Nanobody changes at the surface of an Alicyclobacillus glutaredoxin

A cysteine, the first in a Cys-Ser-Asp-Cys motif, marked the site on our target, a glutaredoxin family protein from Alicyclobacillus. The binder was a nanobody of 126 residues.

Target sequence: MSSNPRVVVYSSPTCSDCNAGKKFLTEHNIDYVDHDVSQQSEADALKKLTGKSIVPTFVINDKILYGFAASREEIEGLLLKSRS

Starting nanobody: EVQLLESGGGLVQAGDSLRLSCAASGRTEPPAITGWFRQAPGKEREFVAAINDDGRTTYYADSVKGRFTISRDNAKNTVYLQMNSLKPEDTAIYYCAANLVYFAIPDYRRGEFAYWGQGTQVTVSS

Computed backbone of the complex, before any changes:
């Protein structure tokens, strides 16, 4: 089966909303790639990808979502409903 | 990597002024937000002021409003804290802090910053 979503997170270690989002993914056994934007090259890559310098940024399949708390219901819909 | 270097601290008398500088190096683009924190002996580190990379959006702790002014010089990639009417209560180590990106839910008053300087001592005698 190839139905698992691709999940990428741009985050900073000192960002509490970022850490809440990553904890959510881990607790639901969702694999993801984390890009730590406290690293200069990753901050530059985020700006190039989205035109915005905001964390957390979630890329789920091809959908870009900004903020975990702000996007939580949509993230849950994309990641959990397809698994039930 | 981005490095922050504070300067401008020293020993002054109550009522005097000082200007602190926070120079950012290692990157040509300015940090999205730069702030100042301070820590007096035996106390928790506290927020003082912050400024966005647009140079216009500023934040101040109530204890310093009207006395301190934060500003930036884009040509030098440097943020300044002008401290006027200094009081003995302002005595602390002052730390510069910065983030390269904005947080969607910012809690800058609680010190959610990725980069920190080593600090500069400000001592205000009565």
């Amino acid at each position: 089966m190839s139905s698992n979503p691709r999940v990428v997170v741009y985050s900073s270690p000192t960002c509490s909303d970022c850490n809440a989002g990553k904890k959510f993914l881990t607790e639901h056994n969702i694999d993801y790639v984390d890009h730590d934007v406290s690293q200069q090259s990753e901050a530059d890559a985020l700006k190039k990808l989205t035109g915005k310098s905001i964390v957390p940024t979630f890329v789920i399949n091809d959908k870009i979502l900004y903020g975990f708390a702000a996007s939580r219901e949509e993230i849950e819909g994309l990641l959990l409903k397809s698994r039930s | 990597e981005v490095q922050l270097l504070e300067s401008g601290g020293g020993l002054v008398q109550a009522g005097d002024s000082l200007r602190l500088s926070c120079a950012a190096s290692g990157r040509t683009e300015p940090p999205a937000i730069t702030g100042w924190f301070r820590q007096a002996p035996g106390k928790e580190r506290e927020f003082v002021a912050a400024i966005n990379d647009d140079g216009r959006t500023t934040y101040y702790a109530d204890s310093v409003k009207g006395r301190f002014t934060i500003s930036r010089d884009n040509a030098k990639n440097t943020v300044y804290l002008q401290m006027n009417s200094l009081k003995p209560e302002d005595t602390a180590i002052y730390y510069c802090a910065a983030n390269l990106v904005y947080f969607a839910i910012p809690d800058y008053r609680r010190g959610e910053f990725a980069y920190w300087g080593q600090g500069t001592q400000v001592t205000v005698s009565s």

Every structure and effect here came from computational prediction, with no experimental confirmation. Residues were numbered sequentially along each chain, without an antibody numbering scheme.

At the outset, the binder's CDR3 lay across the site, with Tyr102 and Ala104 forming backbone hydrogen bonds to the target's Ser53 and Val55, while CDR1 approached the target's Gln40 and Asp44. Each mutant was made from, and compared with, the best design so far, its parent.

1. With p.Val101Ile, p.Phe103Asn and p.Tyr115Leu, all in CDR3, predicted binding was far weaker. In the parent, Val101 had nestled among the target's Val37, Ala43, Ser53 and Val55, Phe103 had covered its Cys15 region, and Tyr115 had hydrogen-bonded to its Ser38 backbone. The mutant had no reliable placement, so crowding at 101 and the loss of aromatic rings remained only possible causes.

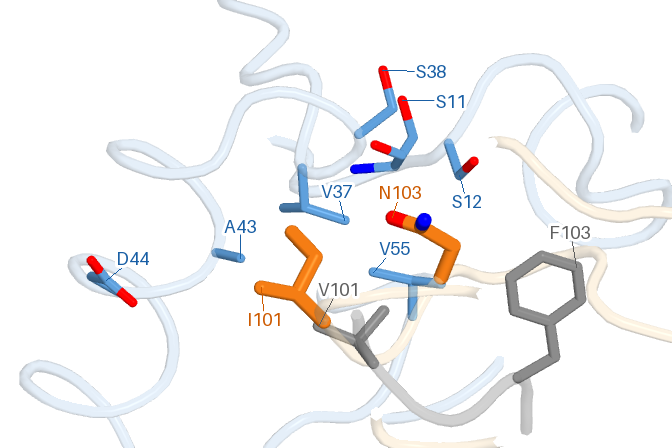
Changes p.Val101Ile and p.Phe103Asn laid onto the parent's pose near target Ser12, Val37 and Val55, with old side chains gray, new ones orange and target residues blue. In every panel, a dashed line is a polar contact in that particular model; the text counts only contacts that most of the models share.

2. The pair p.Arg27Asn in CDR1 and p.Phe103Tyr in CDR3 scored above the parent. Tyr103 kept the ring's packing and added hydrogen bonds to the target's Ser12 and Thr14, suggesting that a hydroxyl suited this polar edge. Position 27 lost its salt bridge to the target's Asp44, but binder Thr28 now hydrogen-bonded to that residue and Gln40, and binder Glu29 no longer sat beside Asp44's like charge. Neither change was isolated, and both were carried forward.

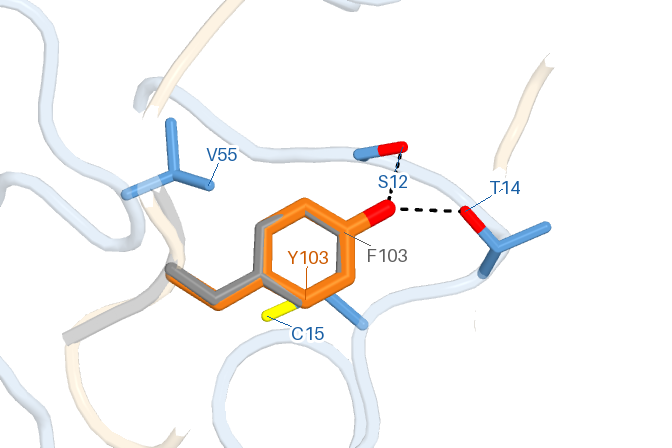
Change p.Phe103Tyr beside target Ser12, Thr14, Cys15 and Val55.

3. The modelled interface deteriorated sharply with p.Ala104Leu and p.Phe113Thr in CDR3. Ala104 had bonded backbone to backbone with the target's Val55, whereas Phe113 had only grazed its Thr14. No trustworthy pose emerged; perhaps leucine was too bulky where the main chains ran so close.

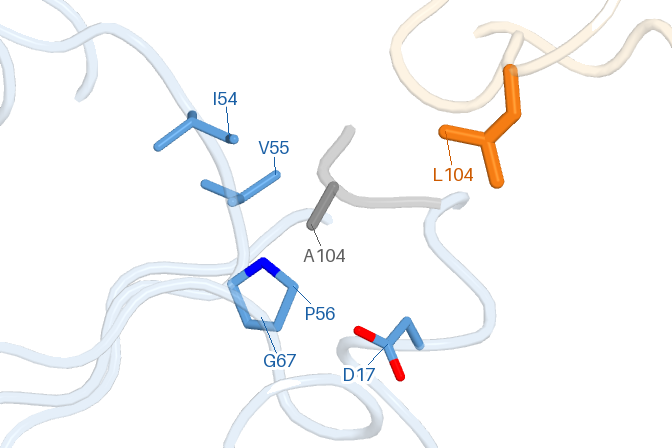
Change p.Ala104Leu laid onto the parent's pose near target Asp17, Ile54, Val55 and Pro56.

4. Combining p.Gly26Arg in CDR1 with p.Tyr102Ser and p.Tyr115Glu in CDR3 left predicted binding much weaker. Tyr102 had rested on the target's Ile54, Tyr115 had bonded to its Ser38 backbone, and Gly26 had brushed its Gln40. Serine offered little surface to replace the ring, but with no dependable pose the cause stayed open.

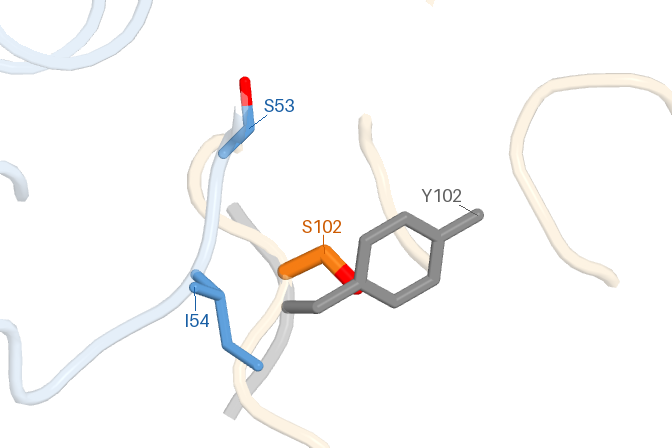
Change p.Tyr102Ser laid onto the parent's pose beside target Ser53 and Ile54.

5. A mutant carrying p.Val101Pro and p.Tyr103Lys scored far below the parent. It could not be placed with confidence. Proline may have distorted the CDR3 backbone just before it paired with the target, and lysine put a flexible, charged chain where a ring had covered the target's Cys15 and Val55.

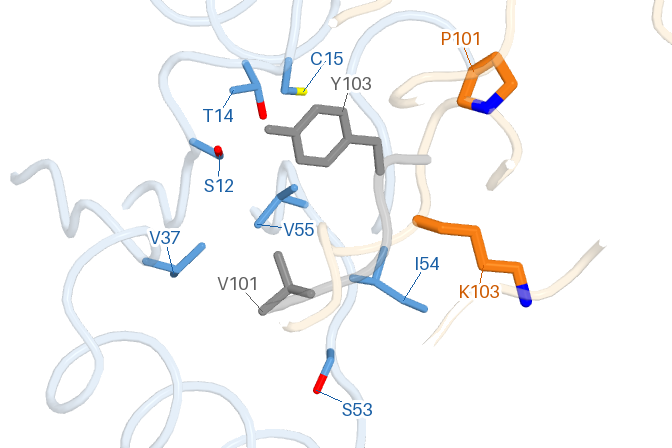
Changes p.Tyr103Lys and p.Val101Pro near target Cys15, Val37 and Val55.

6. After p.Thr28Ser in CDR1, predicted binding was essentially unchanged. Serine made the same hydrogen bonds to the target's Gln40 and Asp44 and still lay against Gln40, so threonine's methyl group seemed dispensable. The parent was retained.

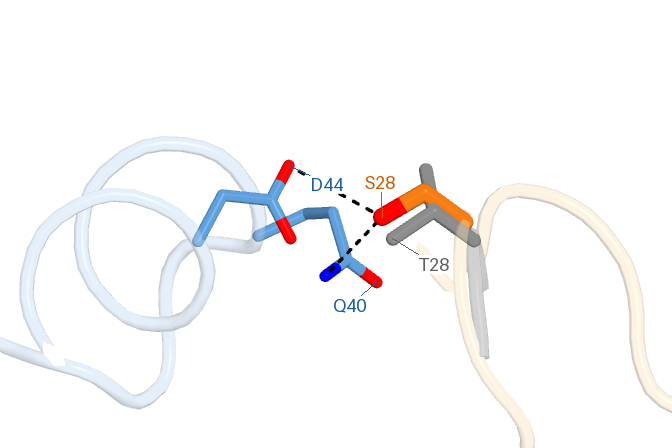
Change p.Thr28Ser beside target Gln40 and Asp44.

7. Together, p.Asn27Asp, p.Thr28Ser and p.Val101Ile made the modelled interface deteriorate severely. No reliable pose was found. Since Ser28 alone had been neutral, suspicion fell on the others: Asp27 brought negative charge toward the target's Asp44, and Ile101 added bulk among its Val37, Ala43 and Val55.

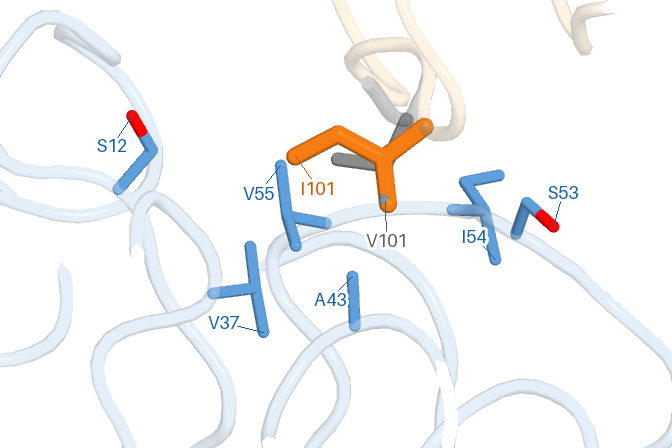
Change p.Val101Ile among target Val37, Ala43, Ser53 and Val55.

8. Predicted binding was also far weaker with p.Thr28Met, p.Val101Leu and p.Tyr103Lys. Methionine removed the hydroxyl facing the target's Gln40 and Asp44, leucine reshaped the contact with its Val37, and lysine replaced the ring over its Cys15. The placement was uncertain, and any of these might have been responsible.

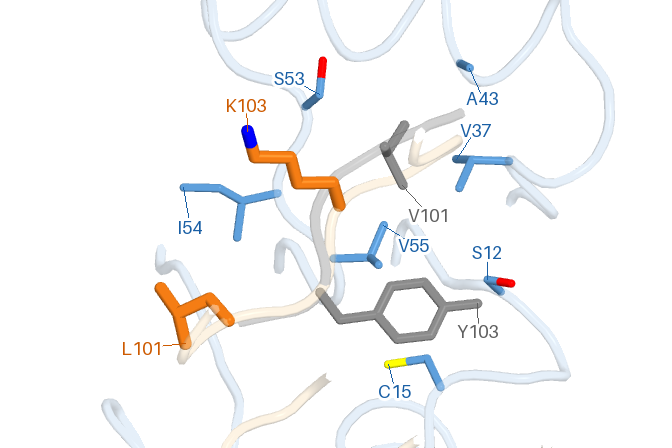
Changes p.Tyr103Lys and p.Val101Leu near target Cys15, Val37 and Val55.

9. The single CDR3 change p.Arg109Glu improved the modelled interface. Neither side chain touched the target consistently, so the contacts did not explain the gain. An effect on loop shape or overall charge was conceivable. This mutant became the parent.

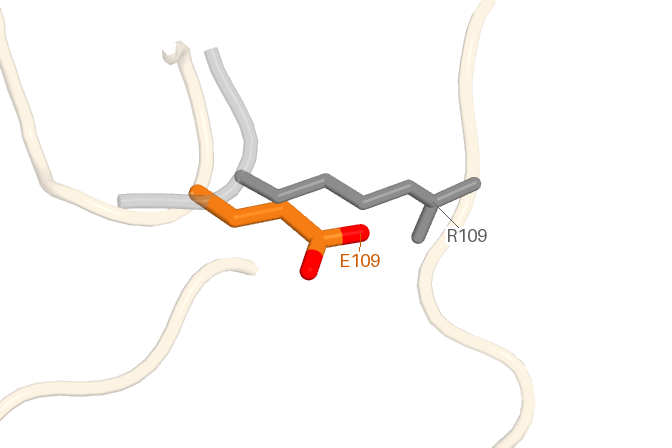
Change p.Arg109Glu, with no target residue close enough to be drawn.

10. The combination of p.Asn27Arg, p.Asn52Leu in CDR2 and p.Tyr102Ile scored below the parent. Arg27 recovered the salt bridge to the target's Asp44, but binder Thr28 lost its hold on the target's Gln40. Ile102 preserved the backbone bonds and leaned on the target's Ile54, while position 52 stayed out of contact. These trades did not single out a cause, and the changes were set aside.

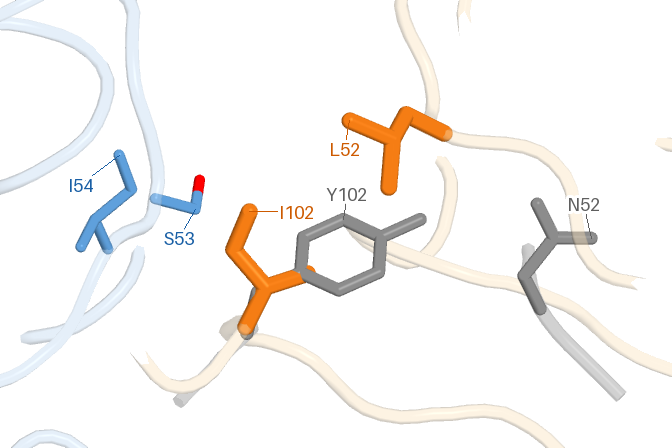
Changes p.Tyr102Ile and p.Asn52Leu, shown with target Ser53 and Ile54.

11. With p.Glu29Asp in CDR1 and p.Val101Phe, the modelled interface deteriorated greatly. Glu29 had formed a salt bridge with the target's Lys47; the shorter Asp29 lost it and sat near the target's negative Asp44. Phe101 left the target's Ala43 and reached its Ser12, while binder Tyr103 lost contact with Ser12 and Thr14, as though the new ring had crowded its neighbour.

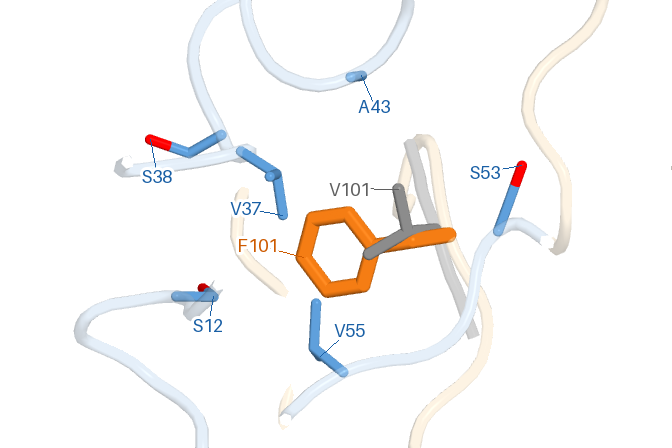
Change p.Val101Phe among target Ser12, Val37, Ala43 and Val55.

12. For p.Asn27Arg, p.Glu29Asp and p.Asn52Leu together, predicted binding was stronger. The pose shifted, and Arg27 bonded to the target's Gln40 and Asp44, although binder Thr28 let go of Gln40. Asp29, still near Asp44, this time bridged to the target's Lys47, as did binder Asp53. Binder Tyr102 and Ala104 gained packing on the target's Ser53 and Ile54, respectively, and Leu52 made no lasting contact. Each change had appeared in a lower-scoring mutant, so context evidently mattered. All three were carried forward.

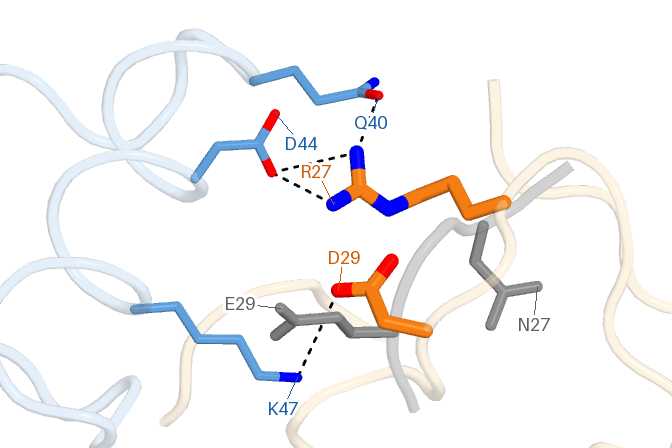
Changes p.Glu29Asp and p.Asn27Arg near target Gln40, Asp44 and Lys47, with the old binder laid onto the new pose.

13. On its own, p.Arg110Tyr in CDR3 scored below the parent. Arginine had only skimmed the target's Thr14, and tyrosine made no persistent contact. So small a difference in contacts hardly explained the drop, and arginine stayed.

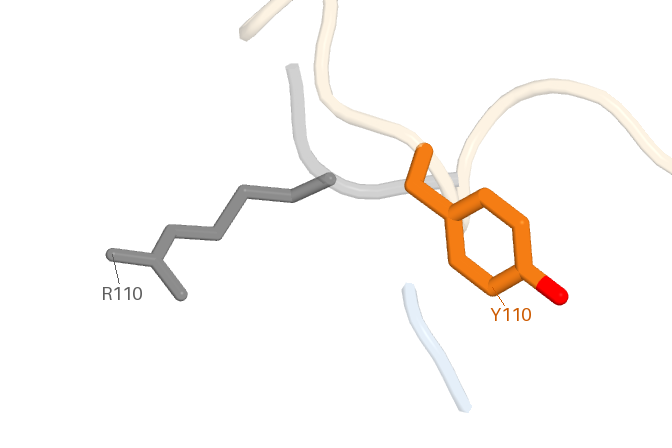
Change p.Arg110Tyr, with no target residue near enough to be drawn.

14. The CDR3 changes p.Leu100Gln, p.Tyr102Thr and p.Tyr115Ser gave much weaker predicted binding. Leu100 had lain against the target's Gln40 and Ala43, but polar glutamine made only glancing contacts. Thr102 kept the backbone bonds without covering the target's Ser53 and Ile54, and Ser115 lost a faint touch on its Gln40. Binder Arg27, Val101 and Ala104 also lost contacts, suggesting that backbone pairing needed the surrounding packing.

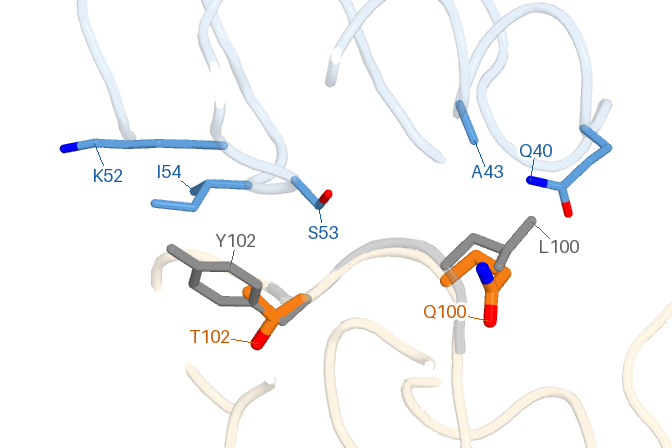
Changes p.Tyr102Thr and p.Leu100Gln near target Gln40, Ala43, Ser53 and Ile54.

15. Pairing p.Leu100Ile with p.Val101Ala produced a mutant that scored far below the parent. Ile100 no longer reached the target's Gln40, and Ala101 lost its Val37 and Ala43, probably leaving that hollow underfilled. The pose moved, breaking binder Asp53's salt bridge and Ala104's packing, despite a new hydrogen bond from binder Glu112 to target Ser16.

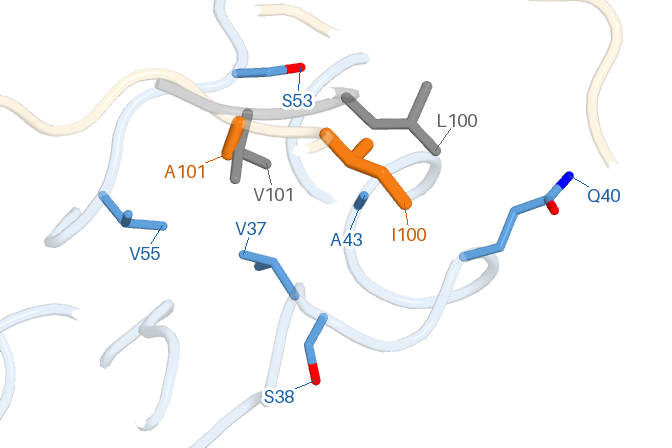
Changes p.Val101Ala and p.Leu100Ile near target Val37, Gln40, Ala43 and Val55.

16. The modelled interface deteriorated heavily with p.Asp53Gly in CDR2 and p.Tyr102Leu. Glycine removed a salt bridge to the target's Lys47, and leucine kept the backbone bonds but lost the packing on its Ser53 and Ile54. Hydrogen bonds gained from binder Tyr103 and Glu112 to the target's Ser12 and Ser16 apparently could not compensate.

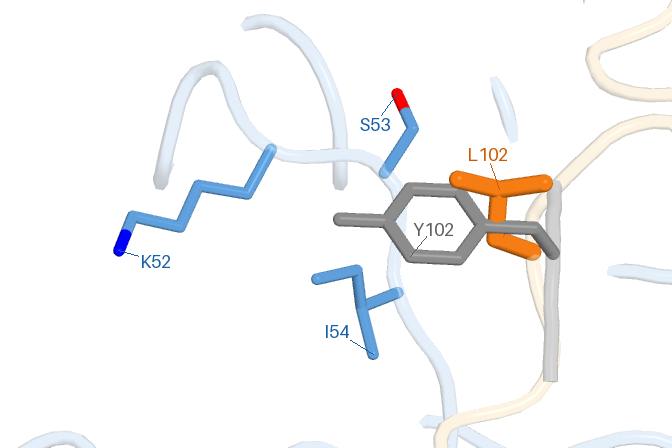
Change p.Tyr102Leu beside target Lys52, Ser53 and Ile54.

Mutant 12 was the best design, with a confidently modelled interface and far stronger predicted binding than the start. Because position 27 had returned to arginine, its net changes were p.Glu29Asp, p.Asn52Leu, p.Phe103Tyr and p.Arg109Glu.

Final nanobody: EVQLLESGGGLVQAGDSLRLSCAASGRTDPPAITGWFRQAPGKEREFVAAILDDGRTTYYADSVKGRFTISRDNAKNTVYLQMNSLKPEDTAIYYCAANLVYYAIPDYERGEFAYWGQGTQVTVSS

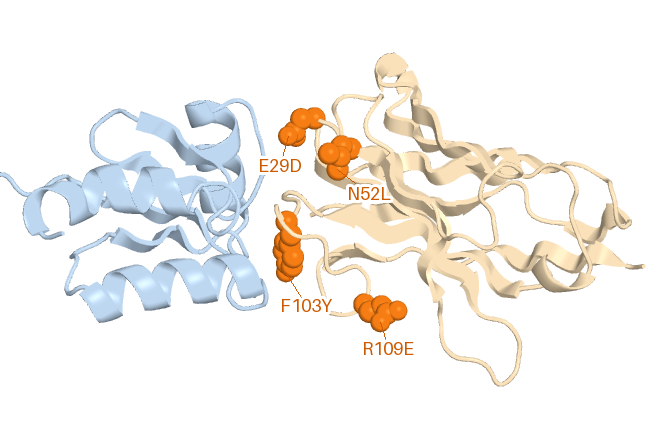
The final complex, with the target pale blue, the binder pale orange and side chains that differ from the start as orange spheres.

What the predictions favored was a CDR3 paired through the backbone at 102 and 104 with the target's Ser53 and Val55, supported by closely fitted side chains. These were leucine at 100 against the target's Gln40 and Ala43, valine at 101 beside its Val37, tyrosine at 102 over its Ile54, tyrosine at 103 over its Thr14 and Cys15, and a small alanine at 104. At the rim, they favored binder Arg27 opposite the target's Asp44 and acidic residues at 29 and 53 opposite its Lys47. Away from the main contacts, they preferred glutamate at 109 and arginine at 110, for reasons that stayed unclear.

The predictions argued against resizing Val101, removing the ring at 102 or 103, or enlarging Ala104. Those changes were always accompanied by others, so the warnings rested on inference, and most firmly on the recurring pattern at 101 and 102.